# Editing an antibody Fv against a DUF7683 protein

The target is a DUF7683 domain-containing protein from Gammaproteobacteria, and the sequence used here may be just one domain of it. The site of interest spans a strand, a helix and the loop after that helix.

Target sequence: MTHVIYAFDRSTEALIFEVPISAENIEQLRVIMKWNDAEDELYGYDLDFQQLAQLETLTGKYFYDPQYDYQLASYGN

Starting Fv: VH: EVQLQESGPSLVKPSQTLSLTCSVTGDSLSDIYWSWIRKFPGNKLEYMGYIISSGSTSYHPSLKSRISITRDTSKNQHYLQLSSVTTEDTATYYCANSPPPYWGEGTLVTVSA VL: DIVLTQSPATLSVTPGDSVSLSCRASQSVDYYLHWYQQKSHESPRLLIKYASFLESGIPSRFSGSGSGTDFTLSINSVETEDFGMYFCQQIYSPDRTFGGGTKLEIK

The two are predicted to dock like this:
């Protein structure tokens, strides 16, 4: 299971960039997303401000910009 | 442990184009944004703009007519060009990843006849 | 442009004092405000992101609060390494304006 943050331009809806989440961070990712069941990890999620701030801390990368919308995506390897 | 280092001329004449290079070392694959920020005499900071990996840019509205930020991914460098400079463009220029920025050491550029 | 006004311009204190630094925005920036410290001959470093989130590696004596137009950076029991300039920055709008700074200096 691979997780990635996608950033979309609000006006064009184009994918602008992505931020992969390392598999070693899965336990903290589950806490941030408040996932309770394994099935929760299979969906895509819109990310709110608080989740984005925590994901920046988790990944060690700074990516937030108000001009973009962010989603967490999950896919199998 | 990304390291950023600015380079370029320290003296530029009015009406010329200011050109600076930011060289990035360390874990460059983690960089999302490449940005420029300047600090004027008197401790005023101005966020100038950024470029991302797709080549998309965003510029401070007051600079949009004179600024260009570009990058060369093969050299792991990004560049600032500011055209039609005046003495009011004298500042310490920082490259950074943004936002919030992880800052380079800064380079003073003086615009003087 | 969104203008950020920092006060006081200078704050003289003795180590061990607790202080609060103000940043006020000309219009709401919600919680999209960062705090930076810049010591002499150093580049700025991030202290607080999004008004209240303490950056990793920053001592817990630093804290941030506020939203909308009024923001505060608090330092509980100032240490000698804390003297320097403090800046707020909004990232709500594309101009990403910085405040004019507050100088924290030894009394």
């Amino acid at each position: 299971m691979t997780h990635v943050i996608y950033a979309f331009d609000r006006s064009t809806e184009a994918l602008i960039f992505e931020v992969p989440i390392s598999a070693e961070n899965i336990e903290q990712l589950r806490v941030i997303m408040k996932w309770n069941d394994a099935e929760d990890e299979l969906y895509g999620y819109d990310l709110d401000f608080q989740q984005l701030a925590q994901l920046e801390t988790l990944t060690g990368k700074y990516f937030y910009d108000p001009q973009y919308d962010y989603q967490l995506a999950s896919y199998g390897n | 442990e990304v390291q950023l280092q600015e380079s370029g001329p320290s003296l530029v004449k009015p009406s010329q184009t200011l050109s600076l290079t930011c060289s990035v070392t360390g874990d460059s694959l983690s960089d999302i944004y490449w940005s420029w920020i300047r600090k004027f005499p008197g401790n005023k900071l101005e966020y100038m703009g950024y470029i991302i990996s797709s080549g998309s840019t965003s510029y401070h509205p007051s600079l949009k007519s004179r600024i260009s930020i570009t990058r060369d991914t093969s050299k792991n460098q990004h560049y600032l060009q500011l055209s039609s400079v005046t003495t009011e463009d004298t500042a310490t220029y920082y490259c950074a990843n943004s936002p919030p920025p992880y800052w380079g050491e800064g380079t003073l550029v003086t615009v003087s006849a | 442009d969104i203008v950020l006004t920092q006060s006081p311009a200078t704050l003289s204190v003795t180590p061990g004092d607790s202080v609060s630094l103000s940043c006020r925005a000309s219009q709401s920036v919600d919680y999209y405000l960062h705090w930076y410290q810049q010591k002499s001959h150093e580049s700025p470093r991030l202290l607080i992101k999004y008004a209240s989130f303490l950056e990793s590696g920053i001592p817990s004596r630093f804290s941030g609060s506020g939203s909308g137009t009024d923001f505060t950076l608090s330092i509980n029991s100032v240490e000698t390494e804390d003297f320097g300039m403090y800046f707020c920055q909004q990232i709500y709008s594309p101009d990403r304006t910085f405040g004019g700074g507050t100088k924290l200096e030894i009394k």

The prefixes H: and L: mark the binder's heavy and light chains, and unprefixed residues belong to the target. Numbering runs sequentially along each chain, not by an antibody scheme. All structures and outcomes here come from computer prediction, not from experiment.

The starting Fv has no reliably modelled position on the target. Each candidate is built on the best design so far and compared with it.

## H:Ile52→Val and H:Pro101→Ala

With H:Ile52→Val in CDR-H2 and H:Pro101→Ala in CDR-H3, predicted binding is stronger. The Fv now settles into a pose, with H:Val52 against Phe17 on the strand and H:Ala101 against Tyr62 in the loop. Small nonpolar side chains plausibly fit well beside these rings, but this candidate cannot separate the two edits. Both are carried forward.

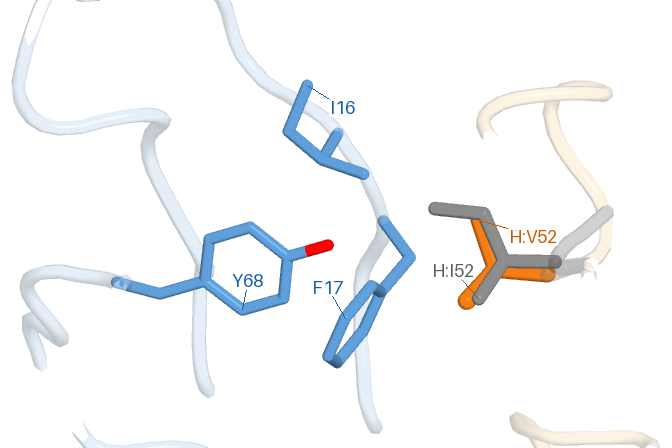
H:Ile52→Val near Ile16, Phe17 and Tyr68, with the old side chain in gray, the new one in orange and target residues in blue. In every panel, a dashed line is a polar contact in that particular model; some don't hold up in repeat predictions, and the text doesn't count them.

## L:Tyr50→Leu

L:Tyr50→Leu in CDR-L2 leaves predicted binding about the same. The tyrosine lies against Phe49, Ala53, Glu56 and Tyr64 and hydrogen-bonds to Glu56. Leucine keeps only Ala53 and Tyr64, so partial nonpolar cover seems to suffice at this stage. The tyrosine stays.

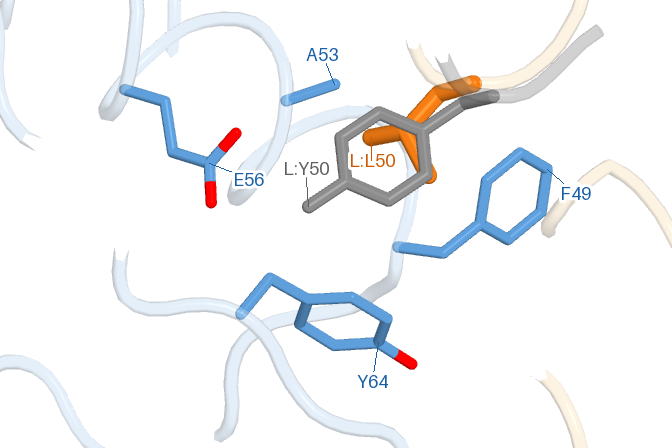
L:Tyr50→Leu beside Phe49, Ala53, Glu56 and Tyr64.

## H:Ser53→Val

Predicted binding is essentially unchanged by H:Ser53→Val in CDR-H2. Serine only grazes Phe17, and so does valine, which is more hydrophobic but apparently gains no useful reach. The edit is dropped.

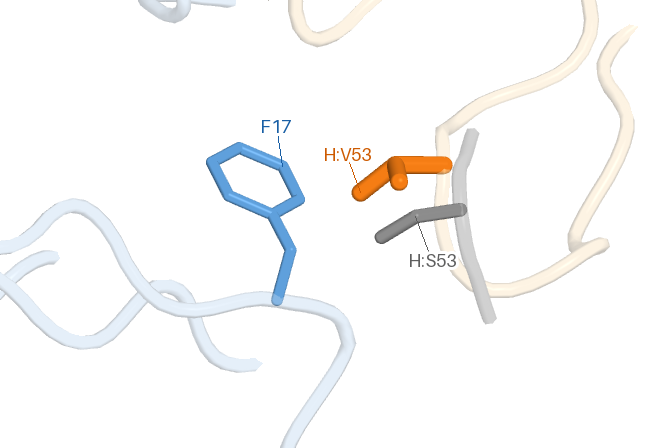
H:Ser53→Val next to Phe17.

## H:Ser53→Arg

H:Ser53→Arg makes no clear difference to predicted binding. The long, charged side chain gives up the faint touch on Phe17 and finds no lasting partner. Elsewhere, H:Tyr33 gains a hydrogen bond to Tyr70, with no evident net benefit. Serine remains.

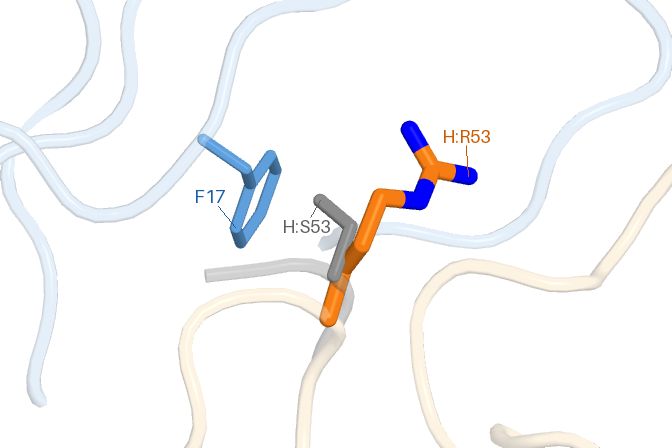
H:Ser53→Arg next to Phe17.

## H:Pro99→Tyr

H:Pro99→Tyr in CDR-H3 is predicted to boost binding greatly. Proline rests on Tyr62 alone. Tyrosine keeps that contact and extends to Glu56 on the helix, lying against it and forming a hydrogen bond. A ring tipped with a hydroxyl suits neighboring aromatic and acidic residues, which probably explains much of the gain.

The surroundings adjust too. H:Ser98 bonds to the Tyr62 backbone and H:Val52 reaches Ile16, while H:Tyr33 leaves Phe17 and Tyr68 and moves its backbone hydrogen bond from Phe63 to Tyr64. This candidate becomes the best design so far.

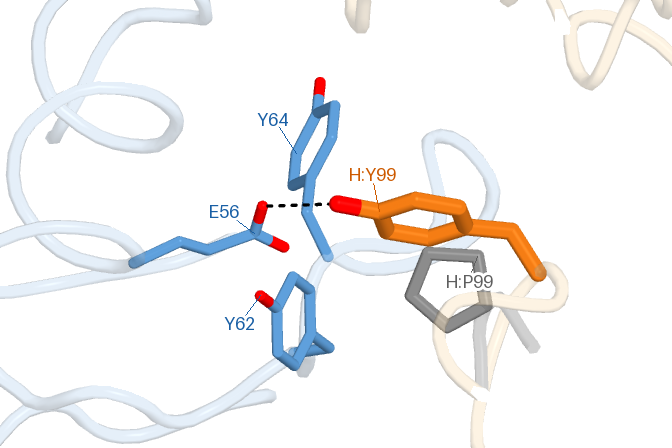
H:Pro99→Tyr with Glu56, Tyr62 and Tyr64.

## L:Lys49→Thr and L:Tyr50→Lys

Combining L:Lys49→Thr in the framework with L:Tyr50→Lys makes predicted binding much weaker. L:Lys49 forms a salt bridge with Glu56, whereas threonine has no stable contact. The new L:Lys50 takes over the bridge and still meets Phe49 and Ala53, but loses Tyr64.

H:Tyr99 also stops resting on Glu56, H:Val52 leaves Ile16, and H:Tyr33 returns to Phe17 and the Phe63 backbone. A salt bridge from the adjacent position does not appear to replace the original arrangement. Neither edit is kept.

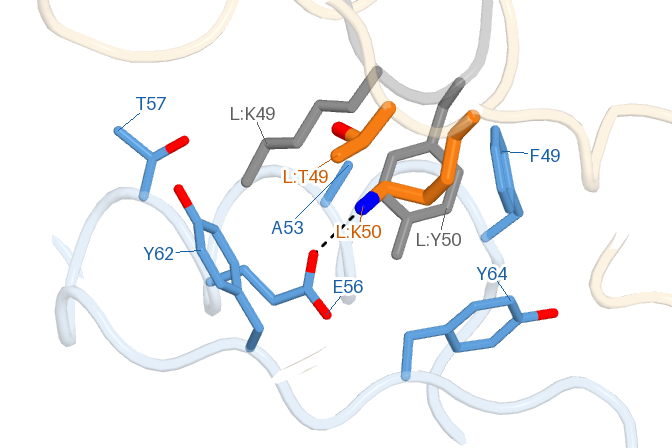
L:Lys49→Thr and L:Tyr50→Lys among Phe49, Ala53, Glu56, Thr57, Tyr62 and Tyr64.

## H:Tyr50→Thr and L:Tyr32→Asn

Predicted binding is weaker with H:Tyr50→Thr in CDR-H2 and L:Tyr32→Asn in CDR-L1. H:Tyr50 hydrogen-bonds to Asp65, Gln67 and Tyr68, and threonine holds none of them. L:Tyr32 covers Phe49, Tyr64 and Pro66 and hydrogen-bonds to Tyr64, while asparagine retains only Pro66. L:Lys49 gains a bond to Thr57, but H:Tyr99 no longer lies against Glu56. Either lost ring could account for the decline, and both tyrosines stay.

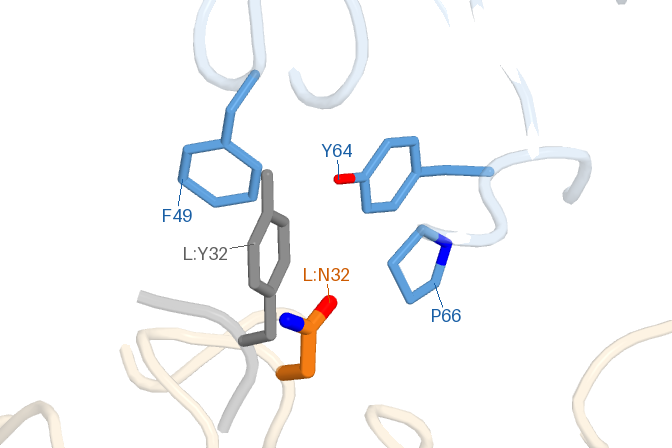
L:Tyr32→Asn facing Phe49, Tyr64 and Pro66.

## L:Tyr32→Lys

On its own, L:Tyr32→Lys is predicted to diminish binding. Lysine touches Tyr64 but loses the hydrogen bond to it, along with Phe49 and Pro66. L:Ile91 also comes off Pro66, although H:Tyr50 now presses on Asp65. A flexible, charged chain seems a poor substitute for a flat ring on this largely nonpolar patch. The edit is discarded.

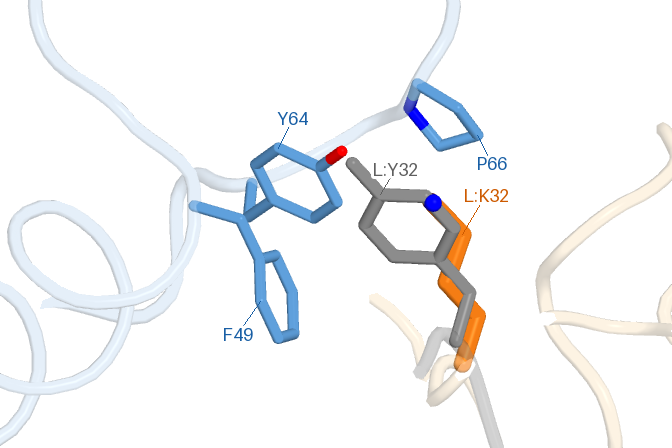
L:Tyr32→Lys facing Phe49, Tyr64 and Pro66.

## H:Tyr50→Leu and L:Tyr31→Ser

Predicted binding holds about level when H:Tyr50→Leu is paired with L:Tyr31→Ser in CDR-L1. Leucine trades the hydrogen bonds to Asp65, Gln67 and Tyr68 for simple contact with Asp65. Serine still touches Phe49, as the tyrosine does.

H:Tyr33 gains contact with Tyr64 and Asp65, and L:Ile91 with Tyr64. Meanwhile, H:Ser54 loses its bond to the Ile16 backbone, and L:Tyr32 loses Pro66 and its bond to Tyr64. These shifts may cancel, and they suggest that the hydrogen bonds of H:Tyr50 are replaceable. Neither edit is adopted.

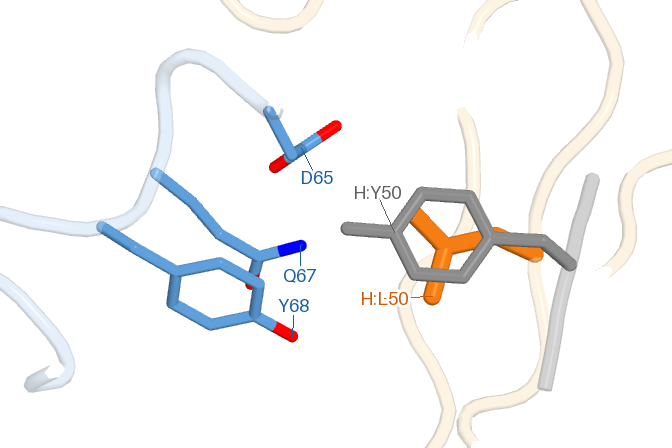
H:Tyr50→Leu beside Asp65, Gln67 and Tyr68.

## H:Asp31→Gly and H:Tyr50→Asp

Together, H:Asp31→Gly in CDR-H1 and H:Tyr50→Asp are predicted to diminish binding sharply. Beforehand, H:Asp31 brushes Lys61 and Tyr62, and H:Tyr50 bonds to Asp65, Gln67 and Tyr68. Afterward, no dependable pose remains from which to read contacts. An aspartate near Asp65 could be repelled, and glycine could loosen CDR-H1, but the causes cannot be separated. Both edits are dropped.

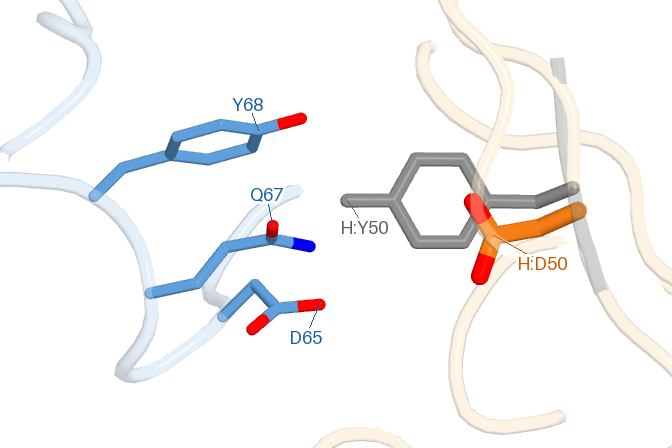
H:Tyr50→Asp with Asp65, Gln67 and Tyr68.

## H:Ser98→Asp and L:Ile91→Leu

With H:Ser98→Asp in CDR-H3 and L:Ile91→Leu in CDR-L3, predicted binding is far weaker. Serine sits against Tyr62 and hydrogen-bonds to its backbone, while aspartate only skims Lys61 and Tyr62. Leucine likewise loosens the contact that isoleucine makes with Pro66.

H:Tyr33 shifts toward Phe17 and Tyr62, exchanging its Tyr64 backbone bond for one to Phe63. H:Val52 loses Ile16, and H:Tyr99 no longer rests on Glu56. A carboxylate cannot donate a hydrogen bond as serine does, which may matter here, though the leucine could also contribute. The pair is set aside.

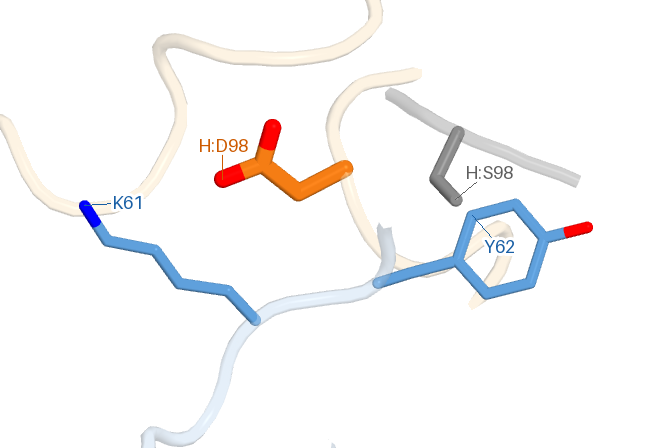
H:Ser98→Asp near Lys61 and Tyr62, with the old binder laid onto the new pose.

## H:Ser54→Thr

H:Ser54→Thr in CDR-H2 has little effect on predicted binding. Both residues carry a hydroxyl, and both hydrogen-bond to the Ile16 backbone. H:Tyr50 picks up contact with Asp65 without a clear gain, and this candidate is not retained.

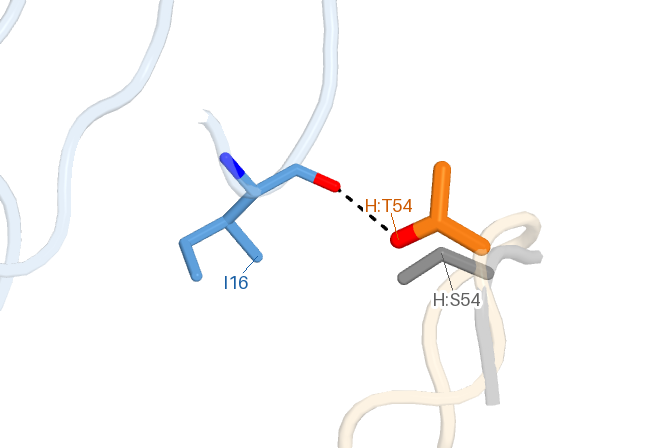
H:Ser54→Thr beside Ile16.

## L:Glu55→Asp

After L:Glu55→Asp in CDR-L2, predicted binding is much as before. The shorter acid still touches Tyr62 and hydrogen-bonds to it, so either length seems adequate. New contacts from H:Ser30 to Lys61 and from L:Leu46 to Tyr62 bring no evident advantage. Glutamate stays.

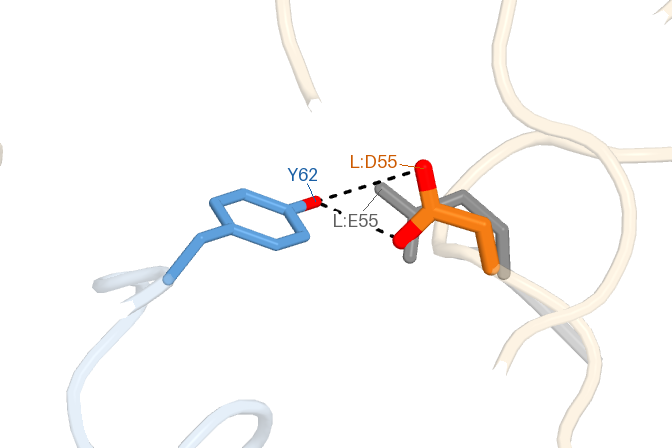
L:Glu55→Asp beside Tyr62.

## H:Ile32→Val

H:Ile32→Val in CDR-H1 is predicted to boost binding. Isoleucine contacts Phe17, Val19 and Phe63, and valine keeps the phenylalanines while losing Val19. The contacts alone do not explain the gain, though a smaller side chain may sit more easily against the rings. This is now the best design so far.

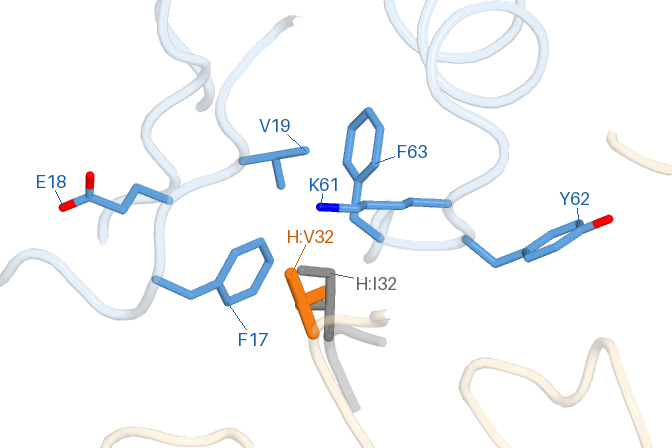
H:Ile32→Val among Phe17, Glu18, Val19, Lys61, Tyr62 and Phe63.

## L:Lys49→Tyr

Predicted binding becomes much weaker with L:Lys49→Tyr. Tyrosine hydrogen-bonds to Thr57 and leans on Tyr62, but the salt bridge to Glu56 is gone. H:Tyr99 also stops lying against Glu56, and L:Ile91 leaves Pro66. Taken with the earlier threonine candidate, this single edit suggests that Glu56 needs a positive partner at this particular position. Lysine is retained.

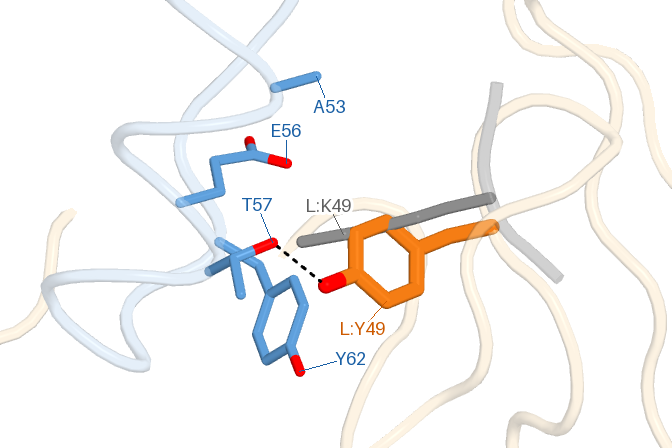
L:Lys49→Tyr near Ala53, Glu56, Thr57 and Tyr62.

## H:Val52→Ile

H:Val52→Ile, which restores the starting residue, is predicted to diminish binding. Valine nestles against Ile16 and Phe17, whereas the larger isoleucine makes only glancing contact. H:Ser54 also loses its bond to the Ile16 backbone. The extra carbon may hold CDR-H2 away from the strand, which supports a role for valine in the first candidate's gain. Valine stays.

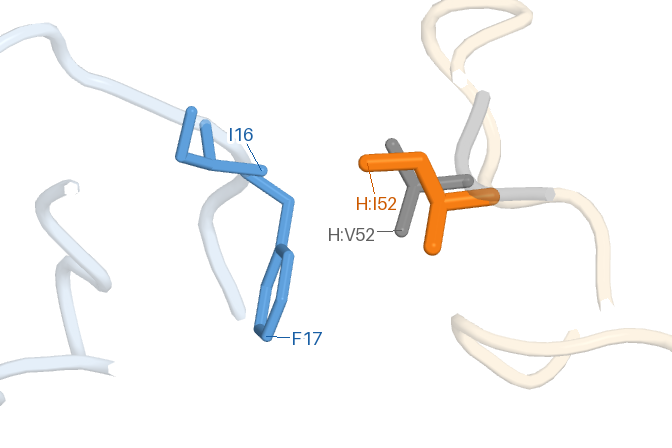
H:Val52→Ile against Ile16 and Phe17.

## H:Ser53→Tyr and H:Ser54→Thr

With H:Ser53→Tyr and H:Ser54→Thr, predicted binding is stronger. H:Ser53 has no persistent contact by now, while tyrosine lies on Phe17 and hydrogen-bonds to the Glu18 backbone. Threonine preserves the bond to the Ile16 backbone and adds contact with Phe17. Elsewhere, the H:Ser30 backbone bonds to Lys61, and H:Val52 lets go of Ile16.

Threonine alone made little difference in an earlier design, which points toward the tyrosine, but tyrosine is never tried alone and the two may cooperate. Both edits are carried forward.

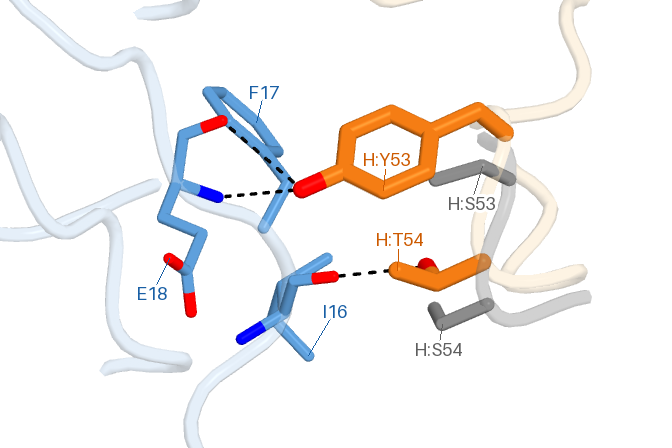
H:Ser53→Tyr and H:Ser54→Thr along Ile16, Phe17 and Glu18.

## The resulting design

The best design overall carries H:Ile32→Val, H:Ile52→Val, H:Ser53→Tyr, H:Ser54→Thr, H:Pro99→Tyr and H:Pro101→Ala, with the light chain unchanged. Its predicted binding is far stronger than that of the starting Fv, and its interface is modelled with confidence.

Final Fv: VH: EVQLQESGPSLVKPSQTLSLTCSVTGDSLSDVYWSWIRKFPGNKLEYMGYIVYTGSTSYHPSLKSRISITRDTSKNQHYLQLSSVTTEDTATYYCANSYPAYWGEGTLVTVSA VL: DIVLTQSPATLSVTPGDSVSLSCRASQSVDYYLHWYQQKSHESPRLLIKYASFLESGIPSRFSGSGSGTDFTLSINSVETEDFGMYFCQQIYSPDRTFGGGTKLEIK

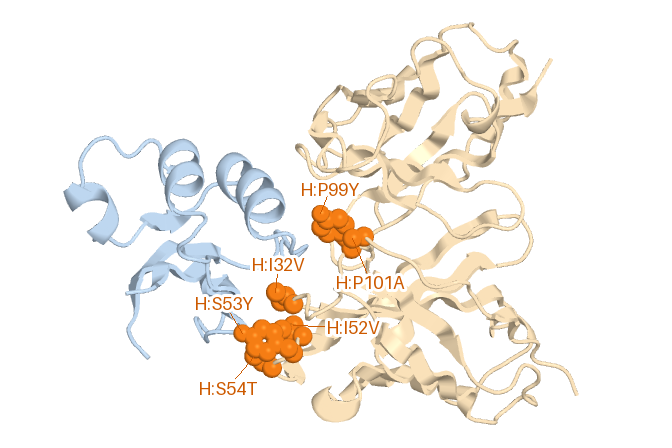
The whole final complex, with the target in pale blue, the binder in pale orange and side chains that differ from the start as orange spheres.

## What this target wants from a binder

On the helix, the predictions favor serving Glu56 with both a positive charge from L:Lys49 and a hydroxyl-bearing ring from H:Tyr99. That ring also meets Tyr62, which is surrounded by H:Asp31, H:Ser98, H:Ala101, H:Tyr102 and an acid of either length at L:55.

On the strand, they favor compact valines at H:32 and H:52 against Phe17, together with the H:Tyr53 and H:Thr54 pair, which adds cover on that ring and bonds to the strand's backbone.

The patch of Phe49, Tyr64 and Pro66 appears to suit an aromatic residue at L:32. Farther along the loop, L:Arg96 forms a salt bridge with Asp65, though no edit tests it. Leucine is tolerated at L:50, and at H:50 when paired with L:Ser31.

The predictions argue against replacing L:Lys49, putting lysine at L:32, or enlarging either valine to isoleucine. Aspartate at H:50 or H:98 also looks risky, although each is tried only alongside another edit.